# Changing a nanobody against a DtxR-family regulator

The target was a manganese-dependent transcriptional regulator of the DtxR family from Eubacterium, possibly a single domain of it. The site was a largely helical surface with both nonpolar and polar side chains.

Target sequence: MQKTESTENYLERILMLRQEKGNVRAIDVANALNFSKPSVSIAVKRLQEQGYLIVDDGHCLKLTPSGEAIAQKIYQRHCNLAALFMAVGVSEEQASTDACMIEHDISEETYQCLLNHYKSHFKG

Starting nanobody: EVQLVESGGGLVQPGGSLRLSCAASGFSFIFLPMAWFRQAPGKEREFVAESIFSIYKKYGASVVGRFTMSRDDSKNTVYLQMNSLRAEDTAVYYCAAREIFDDDKPYDYWGQGTLVTVSS

Residues were numbered sequentially along each chain, not by an antibody scheme. All structures and outcomes came from computation, and none from experiment. Each variant was compared with the template, the best design up to that point.

## Variant 1: aspartate 108 to histidine

Histidine at this CDR3 position ranked better, and the variant became the template. Neither side chain made steady contact with the target, so the effect was probably indirect. The binder's Phe101 moved onto a nonpolar patch formed by target Ala83, Leu84 and Leu115, while its Glu99 lost a salt bridge to target Lys123.

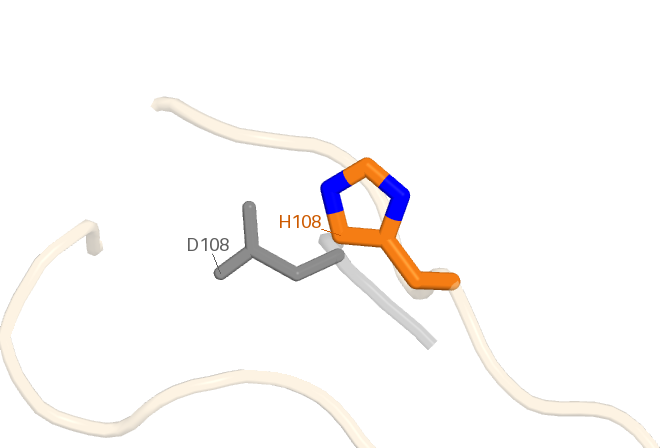
Aspartate 108 to histidine, with the old side chain gray and the new one orange; target residues, blue in close-ups, are too distant to appear. Throughout, dashed lines are the polar contacts of just the one model drawn; the text goes by what most predictions agree on, which may be fewer bonds.

## Variant 2: phenylalanine 53 to leucine, serine 54 to glutamine, phenylalanine 101 to proline

This combination ranked far worse. In the template, CDR2's Phe53 lay against target Ala82, Ala83, Met86 and Glu92, its neighbour Ser54 hydrogen-bonded to that glutamate, and CDR3's Phe101 covered the nonpolar patch. The variant could not be placed reliably on the target, leaving the cause unclear.

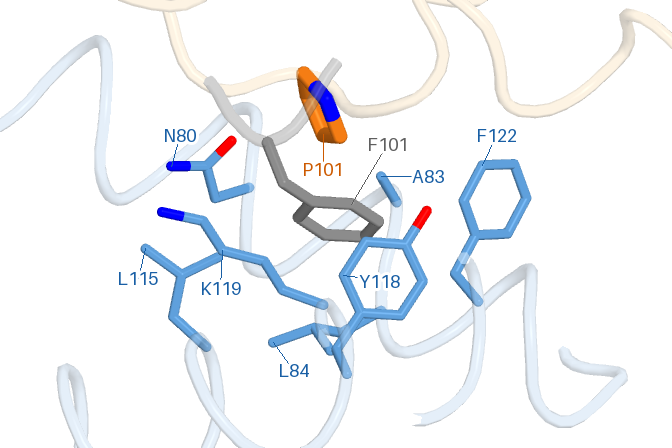
Phenylalanine 101 to proline, beside target Ala83, Leu84, Leu115 and Tyr118.

## Variant 3: phenylalanine 53 to leucine, serine 54 to glutamine, aspartate 103 to glutamine

These changes came out ahead in the prediction and were carried forward. Leu53 kept the nonpolar contacts with target Ala82, Ala83 and Met86. Gln54 retained a backbone hydrogen bond to target Glu92, though serine's side-chain bond was lost. Where Asp103 had merely rested against target Gln76, Gln103 hydrogen-bonded to it and to the backbone of target Gln72.

The longer, neutral amide may have suited this polar area, but its contribution was not isolated. The binder also shifted, moving its Phe101 off the nonpolar patch.

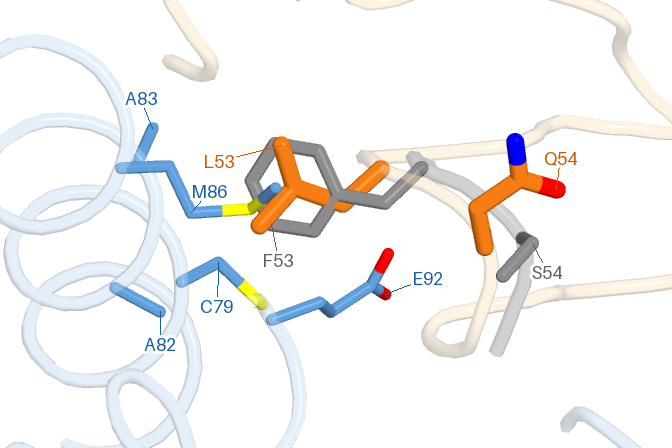
Phenylalanine 53 to leucine and serine 54 to glutamine, near target Ala82, Ala83, Met86 and Glu92.

## Variant 4: phenylalanine 29 to asparagine

Asparagine here in CDR1 was predicted to weaken binding greatly. Phe29 had packed against target His121 and Phe122, whereas Asn29 found no lasting partner. A small polar amide probably could not replace the packing between rings.

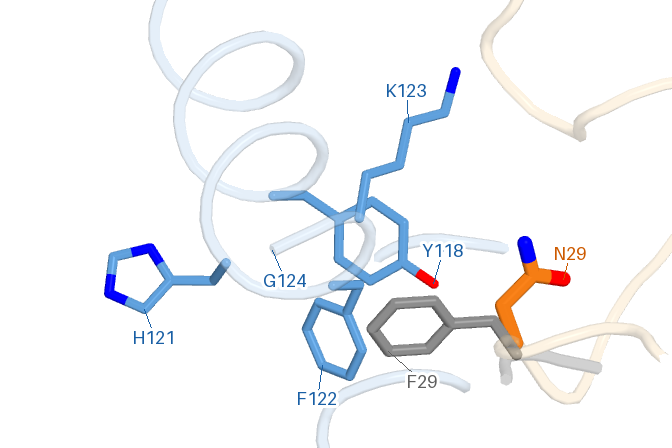
Phenylalanine 29 to asparagine, with target Tyr118, His121 and Phe122.

## Variant 5: serine 28 to asparagine, isoleucine 55 to lysine, phenylalanine 101 to proline

The result was a far poorer predicted binder. In the template, Ser28 grazed the target's C-terminus and Ile55 contacted target Glu92. Phe101 lay against target Tyr75, Gln76 and Cys79, with a backbone hydrogen bond to target Asn80. No dependable model of the complex emerged to show which contacts survived.

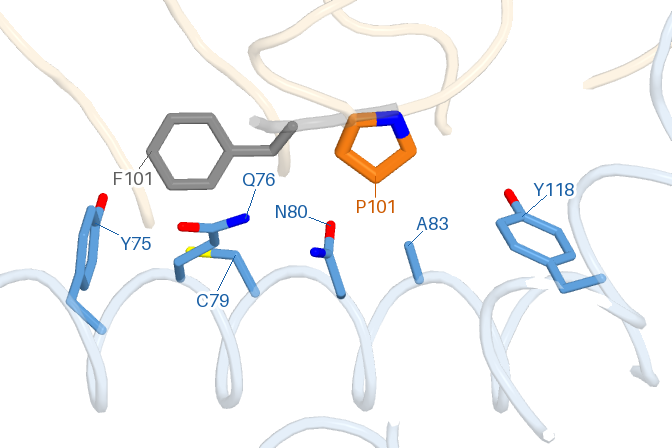
Phenylalanine 101 to proline, near target Tyr75, Gln76, Cys79 and Asn80.

## Variant 6: serine 28 to asparagine, phenylalanine 101 to proline, aspartate 104 to threonine

This variant fell far behind in the prediction, and its placement was uncertain. The binder's Ser28 had made only glancing contact and its Asp104 nothing steady. Suspicion therefore fell on Pro101, which restricts the backbone and lacks an amide hydrogen.

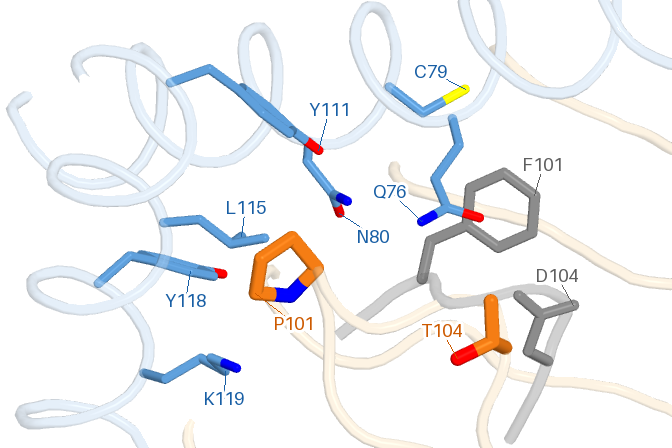
Phenylalanine 101 to proline and aspartate 104 to threonine, overlaid on the earlier design's pose near target Gln76, Asn80 and Tyr111.

## Variant 7: isoleucine 30 to valine, isoleucine 55 to lysine, phenylalanine 101 to proline

Together these changes were predicted to be very harmful. CDR1's Ile30 had only brushed target Tyr118, so shortening it put little packing at risk. Again there was no reliable complex, and Pro101 was the change common to all such cases so far.

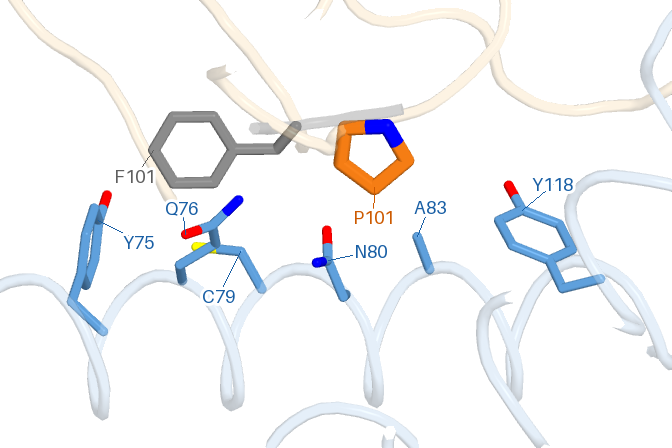
Phenylalanine 101 to proline, with target Tyr75, Cys79, Asn80 and Ala83.

## Variant 8: isoleucine 52 to leucine, leucine 53 to glycine, isoleucine 55 to leucine

This CDR2 variant ranked worse. Leu52 and Leu55 preserved the contacts with target Cys79 and Glu92, respectively, but Gly53 gave up the packing against target Ala82, Ala83 and Met86, and the binder shifted. Removing that nonpolar side chain was the likeliest cause, although it was not tested alone.

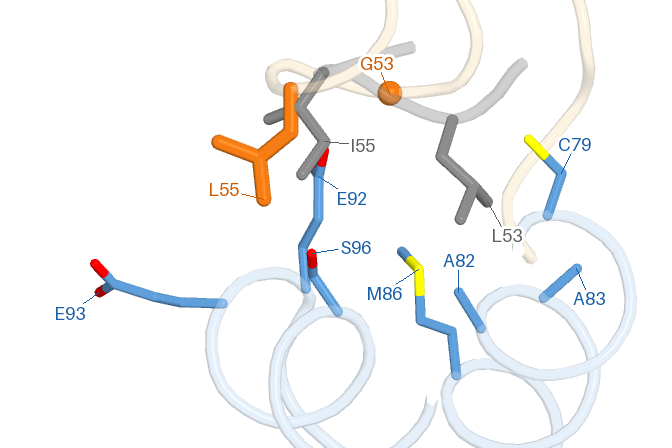
Isoleucine 55 to leucine and leucine 53 to glycine, near target Ala82, Met86 and Glu92.

## Variant 9: isoleucine 52 to tryptophan

Tryptophan at position 52 made a much poorer predicted binder. Ile52 had touched only target Cys79, while the indole also reached target Ala83 and Met86. The binder shifted, and its Leu53, Phe29 and Leu32 lost contact with target Ala82, His121 and Phe122, respectively. The bulky ring apparently gained local packing at the expense of the wider fit.

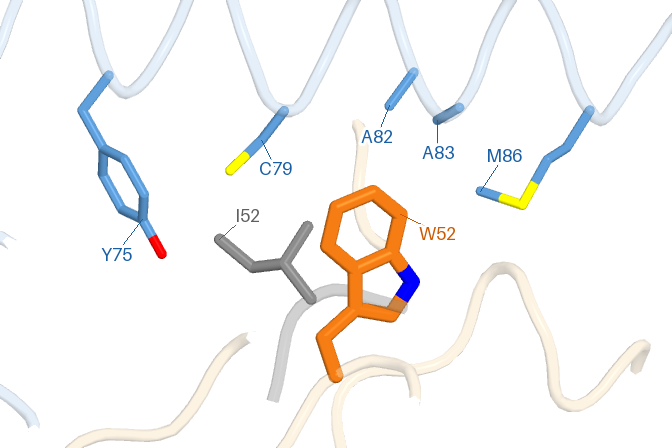
Isoleucine 52 to tryptophan, beside target Cys79, Ala83 and Met86.

## Variant 10: serine 28 to asparagine, isoleucine 30 to valine, isoleucine 55 to lysine

This set was predicted to strengthen binding and gave the new template. Asn28 settled against target Gly124, and Val30 grazed target Met86. Lys55 kept the backbone hydrogen bond to target Glu92 and now lay against target Ser96. Its charge may have suited the nearby glutamate, though no salt bridge appeared.

The binder also shifted, returning its Phe101 to the nonpolar patch and bringing its Phe31 against target Phe122. No single change could be credited.

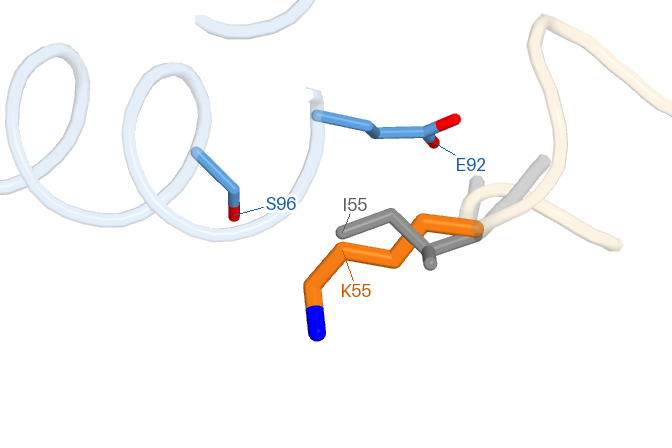
Isoleucine 55 to lysine, with target Glu92 and Ser96.

## Variant 11: phenylalanine 101 to proline

On its own, the proline ranked far worse. Phe101 had contacted target Asn80, Ala83, Leu84, Leu115 and Lys119, whereas the variant had no trustworthy placement. This isolated proline as harmful in this template, perhaps because the surrounding loop could not accommodate its restricted backbone.

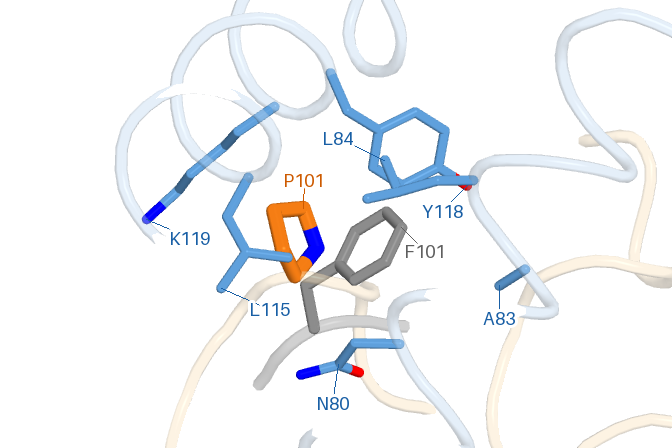
Phenylalanine 101 to proline, among target Asn80, Ala83, Leu84 and Leu115.

## Variant 12: asparagine 28 to arginine, lysine 55 to histidine, phenylalanine 101 to glutamate

The prediction put this variant far behind the template. Its contacts could not be modelled with confidence. Burying the charge of Glu101 against target Leu84 and Leu115 would plausibly be costly, but the other changes may also have disturbed contacts with target Gly124 and Ser96.

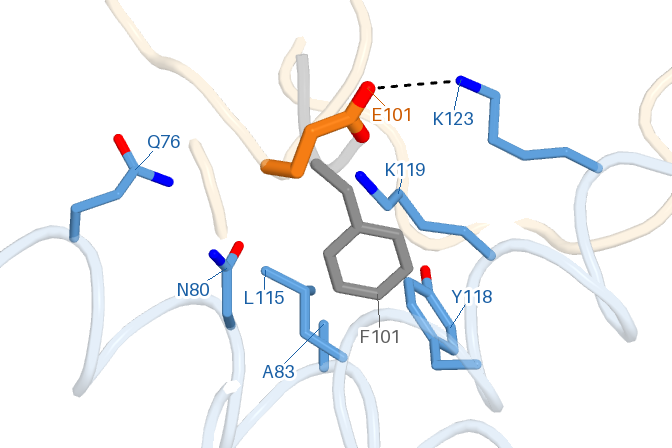
Phenylalanine 101 to glutamate, near target Asn80, Ala83, Leu115 and Lys119.

## Variant 13: valine 30 to leucine, phenylalanine 31 to methionine, lysine 58 to alanine

These changes were predicted to weaken binding. Leu30 had no steady partner, and Ala58 still touched target Gln19, as lysine had. Met31 kept target Met86 and Ala87 but lost the ring's contacts with target Ala83 and Phe122. A flexible chain may have covered this nonpolar surface less well than a broad ring.

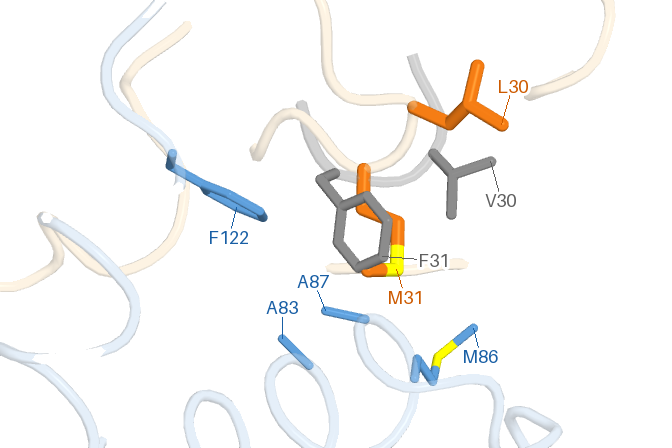
Phenylalanine 31 to methionine and valine 30 to leucine, beside target Ala83, Met86, Ala87 and Phe122.

## Variant 14: lysine 57 to tyrosine, isoleucine 100 to phenylalanine, phenylalanine 101 to tyrosine

The aromatic replacements ranked far worse. Tyr57, like lysine, only skimmed target Gln19 and Glu20, but CDR3 was repositioned. Position 100 left target Ala83 for Asn80, Leu115, Tyr118 and Lys119, while the binder's Tyr101 moved to target Tyr75 and Gln76. The adjacent rings may have competed for one patch, and neither reached target Leu84.

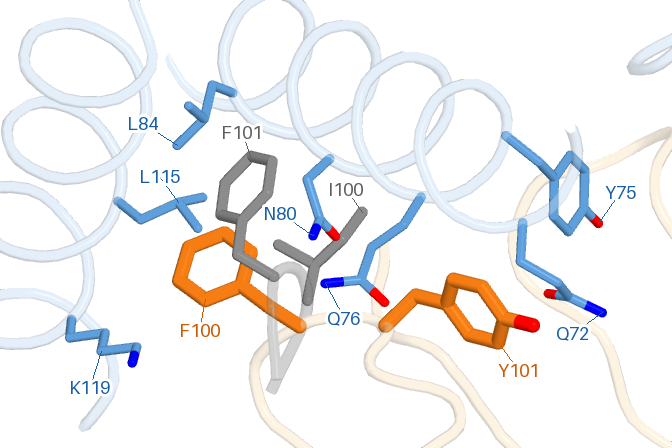
Phenylalanine 101 to tyrosine and isoleucine 100 to phenylalanine, with the old binder overlaid on the new pose near target Tyr75, Asn80 and Leu115.

## Variant 15: lysine 55 to serine, tyrosine 56 to isoleucine, glutamine 103 to serine

Predicted binding weakened sharply with these changes. Ser55 and Ser103 still engaged target Glu92 and Gln76, respectively. Tyr56 had nestled among target Met16, Tyr75, His78, Cys79 and Ala82, hydrogen-bonding to His78 and Ser96. In the shifted complex, Ile56 touched only target Tyr75 and Cys79. Losing both ring and hydroxyl probably mattered most, though this was not isolated.

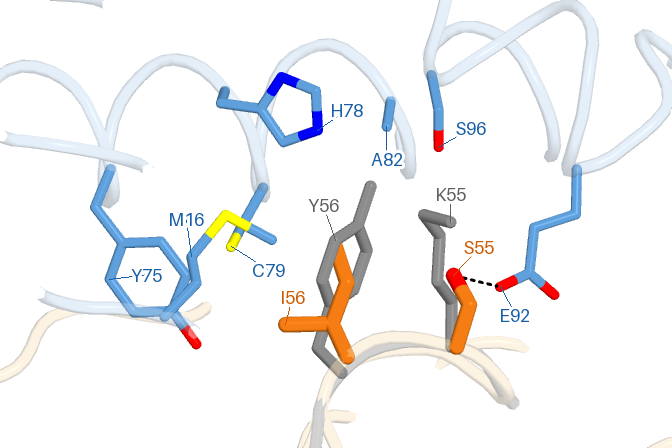
Tyrosine 56 to isoleucine and lysine 55 to serine, with target Met16, His78, Glu92 and Ser96.

## Variant 16: proline 33 to alanine, phenylalanine 101 to proline, proline 106 to arginine

This combination was a better predicted binder and became the template. Pro101 took over phenylalanine's place against target Asn80, Ala83, Leu84 and Leu115, and also touched target Tyr118. The backbones of the binder's Asp102 and Gln103 gained hydrogen bonds to target Asn80 and Gln76, respectively.

Binder positions 33 and 106 made no steady target contact before or after. Yet Pro101 alone had been very harmful in the same template, so one or both accompanying changes altered its effect. Removing those prolines may have let the loops adjust around the new one.

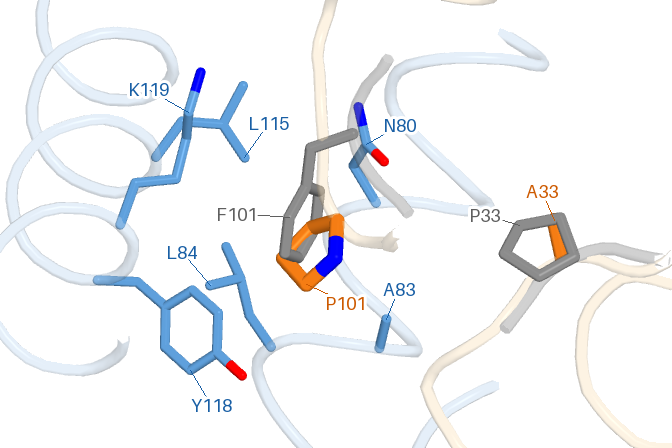
Phenylalanine 101 to proline and proline 33 to alanine, with target Asn80, Leu84, Leu115 and Tyr118.

## Variant 17: phenylalanine 31 to leucine, glutamine 54 to serine, proline 101 to phenylalanine

The variant came out behind in the prediction. Leu31 lost target Ala83 and Met86 while gaining Phe122, and Ser54 regained its side-chain hydrogen bond to target Glu92. Phe101 missed target Leu84, and the backbone hydrogen bonds from the binder's Asp102 and Gln103 disappeared. Losses in either CDR1 or CDR3 could have explained the result.

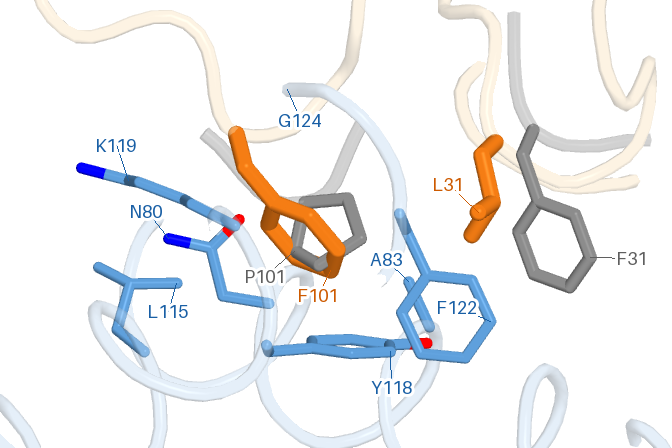
Proline 101 to phenylalanine and phenylalanine 31 to leucine, near target Ala83, Leu115, Tyr118 and Phe122.

## Variant 18: lysine 58 to glutamine, tyrosine 59 to leucine, lysine 105 to isoleucine

These changes were predicted to be harmless, ranking about the same, and were not adopted. Gln58 kept target Gln19, adding contact with target Tyr75 and a hydrogen bond to target Gln72. Leu59 still bonded through its backbone to target Gln19 but lost target Glu20. Ile105 touched target Gln76, as lysine had. Gains and losses apparently balanced.

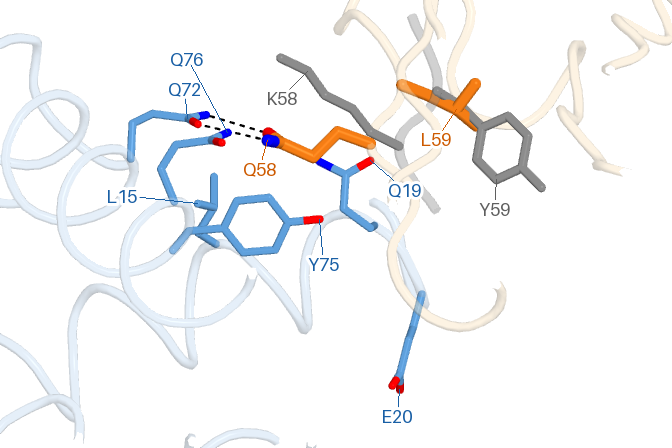
Lysine 58 to glutamine and tyrosine 59 to leucine, beside target Gln19, Glu20, Gln72 and Tyr75.

## The resulting design

Variant 16 was the best overall, combining its own changes with those of variants 1, 3 and 10. It ranked far better than the starting nanobody, and its interface was predicted with confidence.

Final sequence: EVQLVESGGGLVQPGGSLRLSCAASGFNFVFLAMAWFRQAPGKEREFVAESILQKYKKYGASVVGRFTMSRDDSKNTVYLQMNSLRAEDTAVYYCAAREIPDQDKRYHYWGQGTLVTVSS

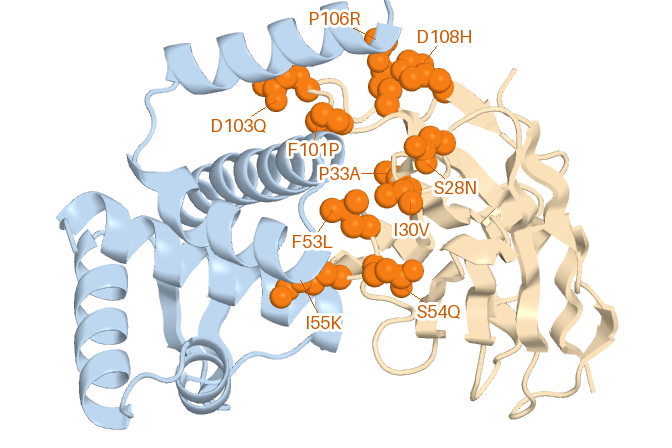
The final complex, with the target pale blue, the binder pale orange and side chains that differ from the start as orange spheres.

## What this target wants from a binder

The predictions favored nonpolar cover for the target helix running from Cys79 to Ala87. The binder supplied this with an aromatic Phe31 and medium-sized Ile52 and Leu53. Its Tyr56 combined ring packing with hydrogen bonds to target His78 and Ser96. The target patch around Leu84 and Leu115 suited a nonpolar residue at binder position 101, with proline favored only alongside Ala33 and Arg106.

Around this core, the backbone of binder positions 54 and 55 bonded to target Glu92, and that of position 59 to target Gln19, through several side-chain changes. Polar Asp102 and Gln103 engaged target Gln76, Asn80, Tyr111 and Lys119. Binder positions 58, 59 and 105 appeared tolerant.

The predictions disfavored tryptophan at 52 and asparagine at 29, although Phe29 was not among the final contacts. With less certainty, because other changes accompanied them, they also disfavored glycine at 53, loss of the ring at 31 or 56, glutamate at 101, and Phe100 paired with Tyr101.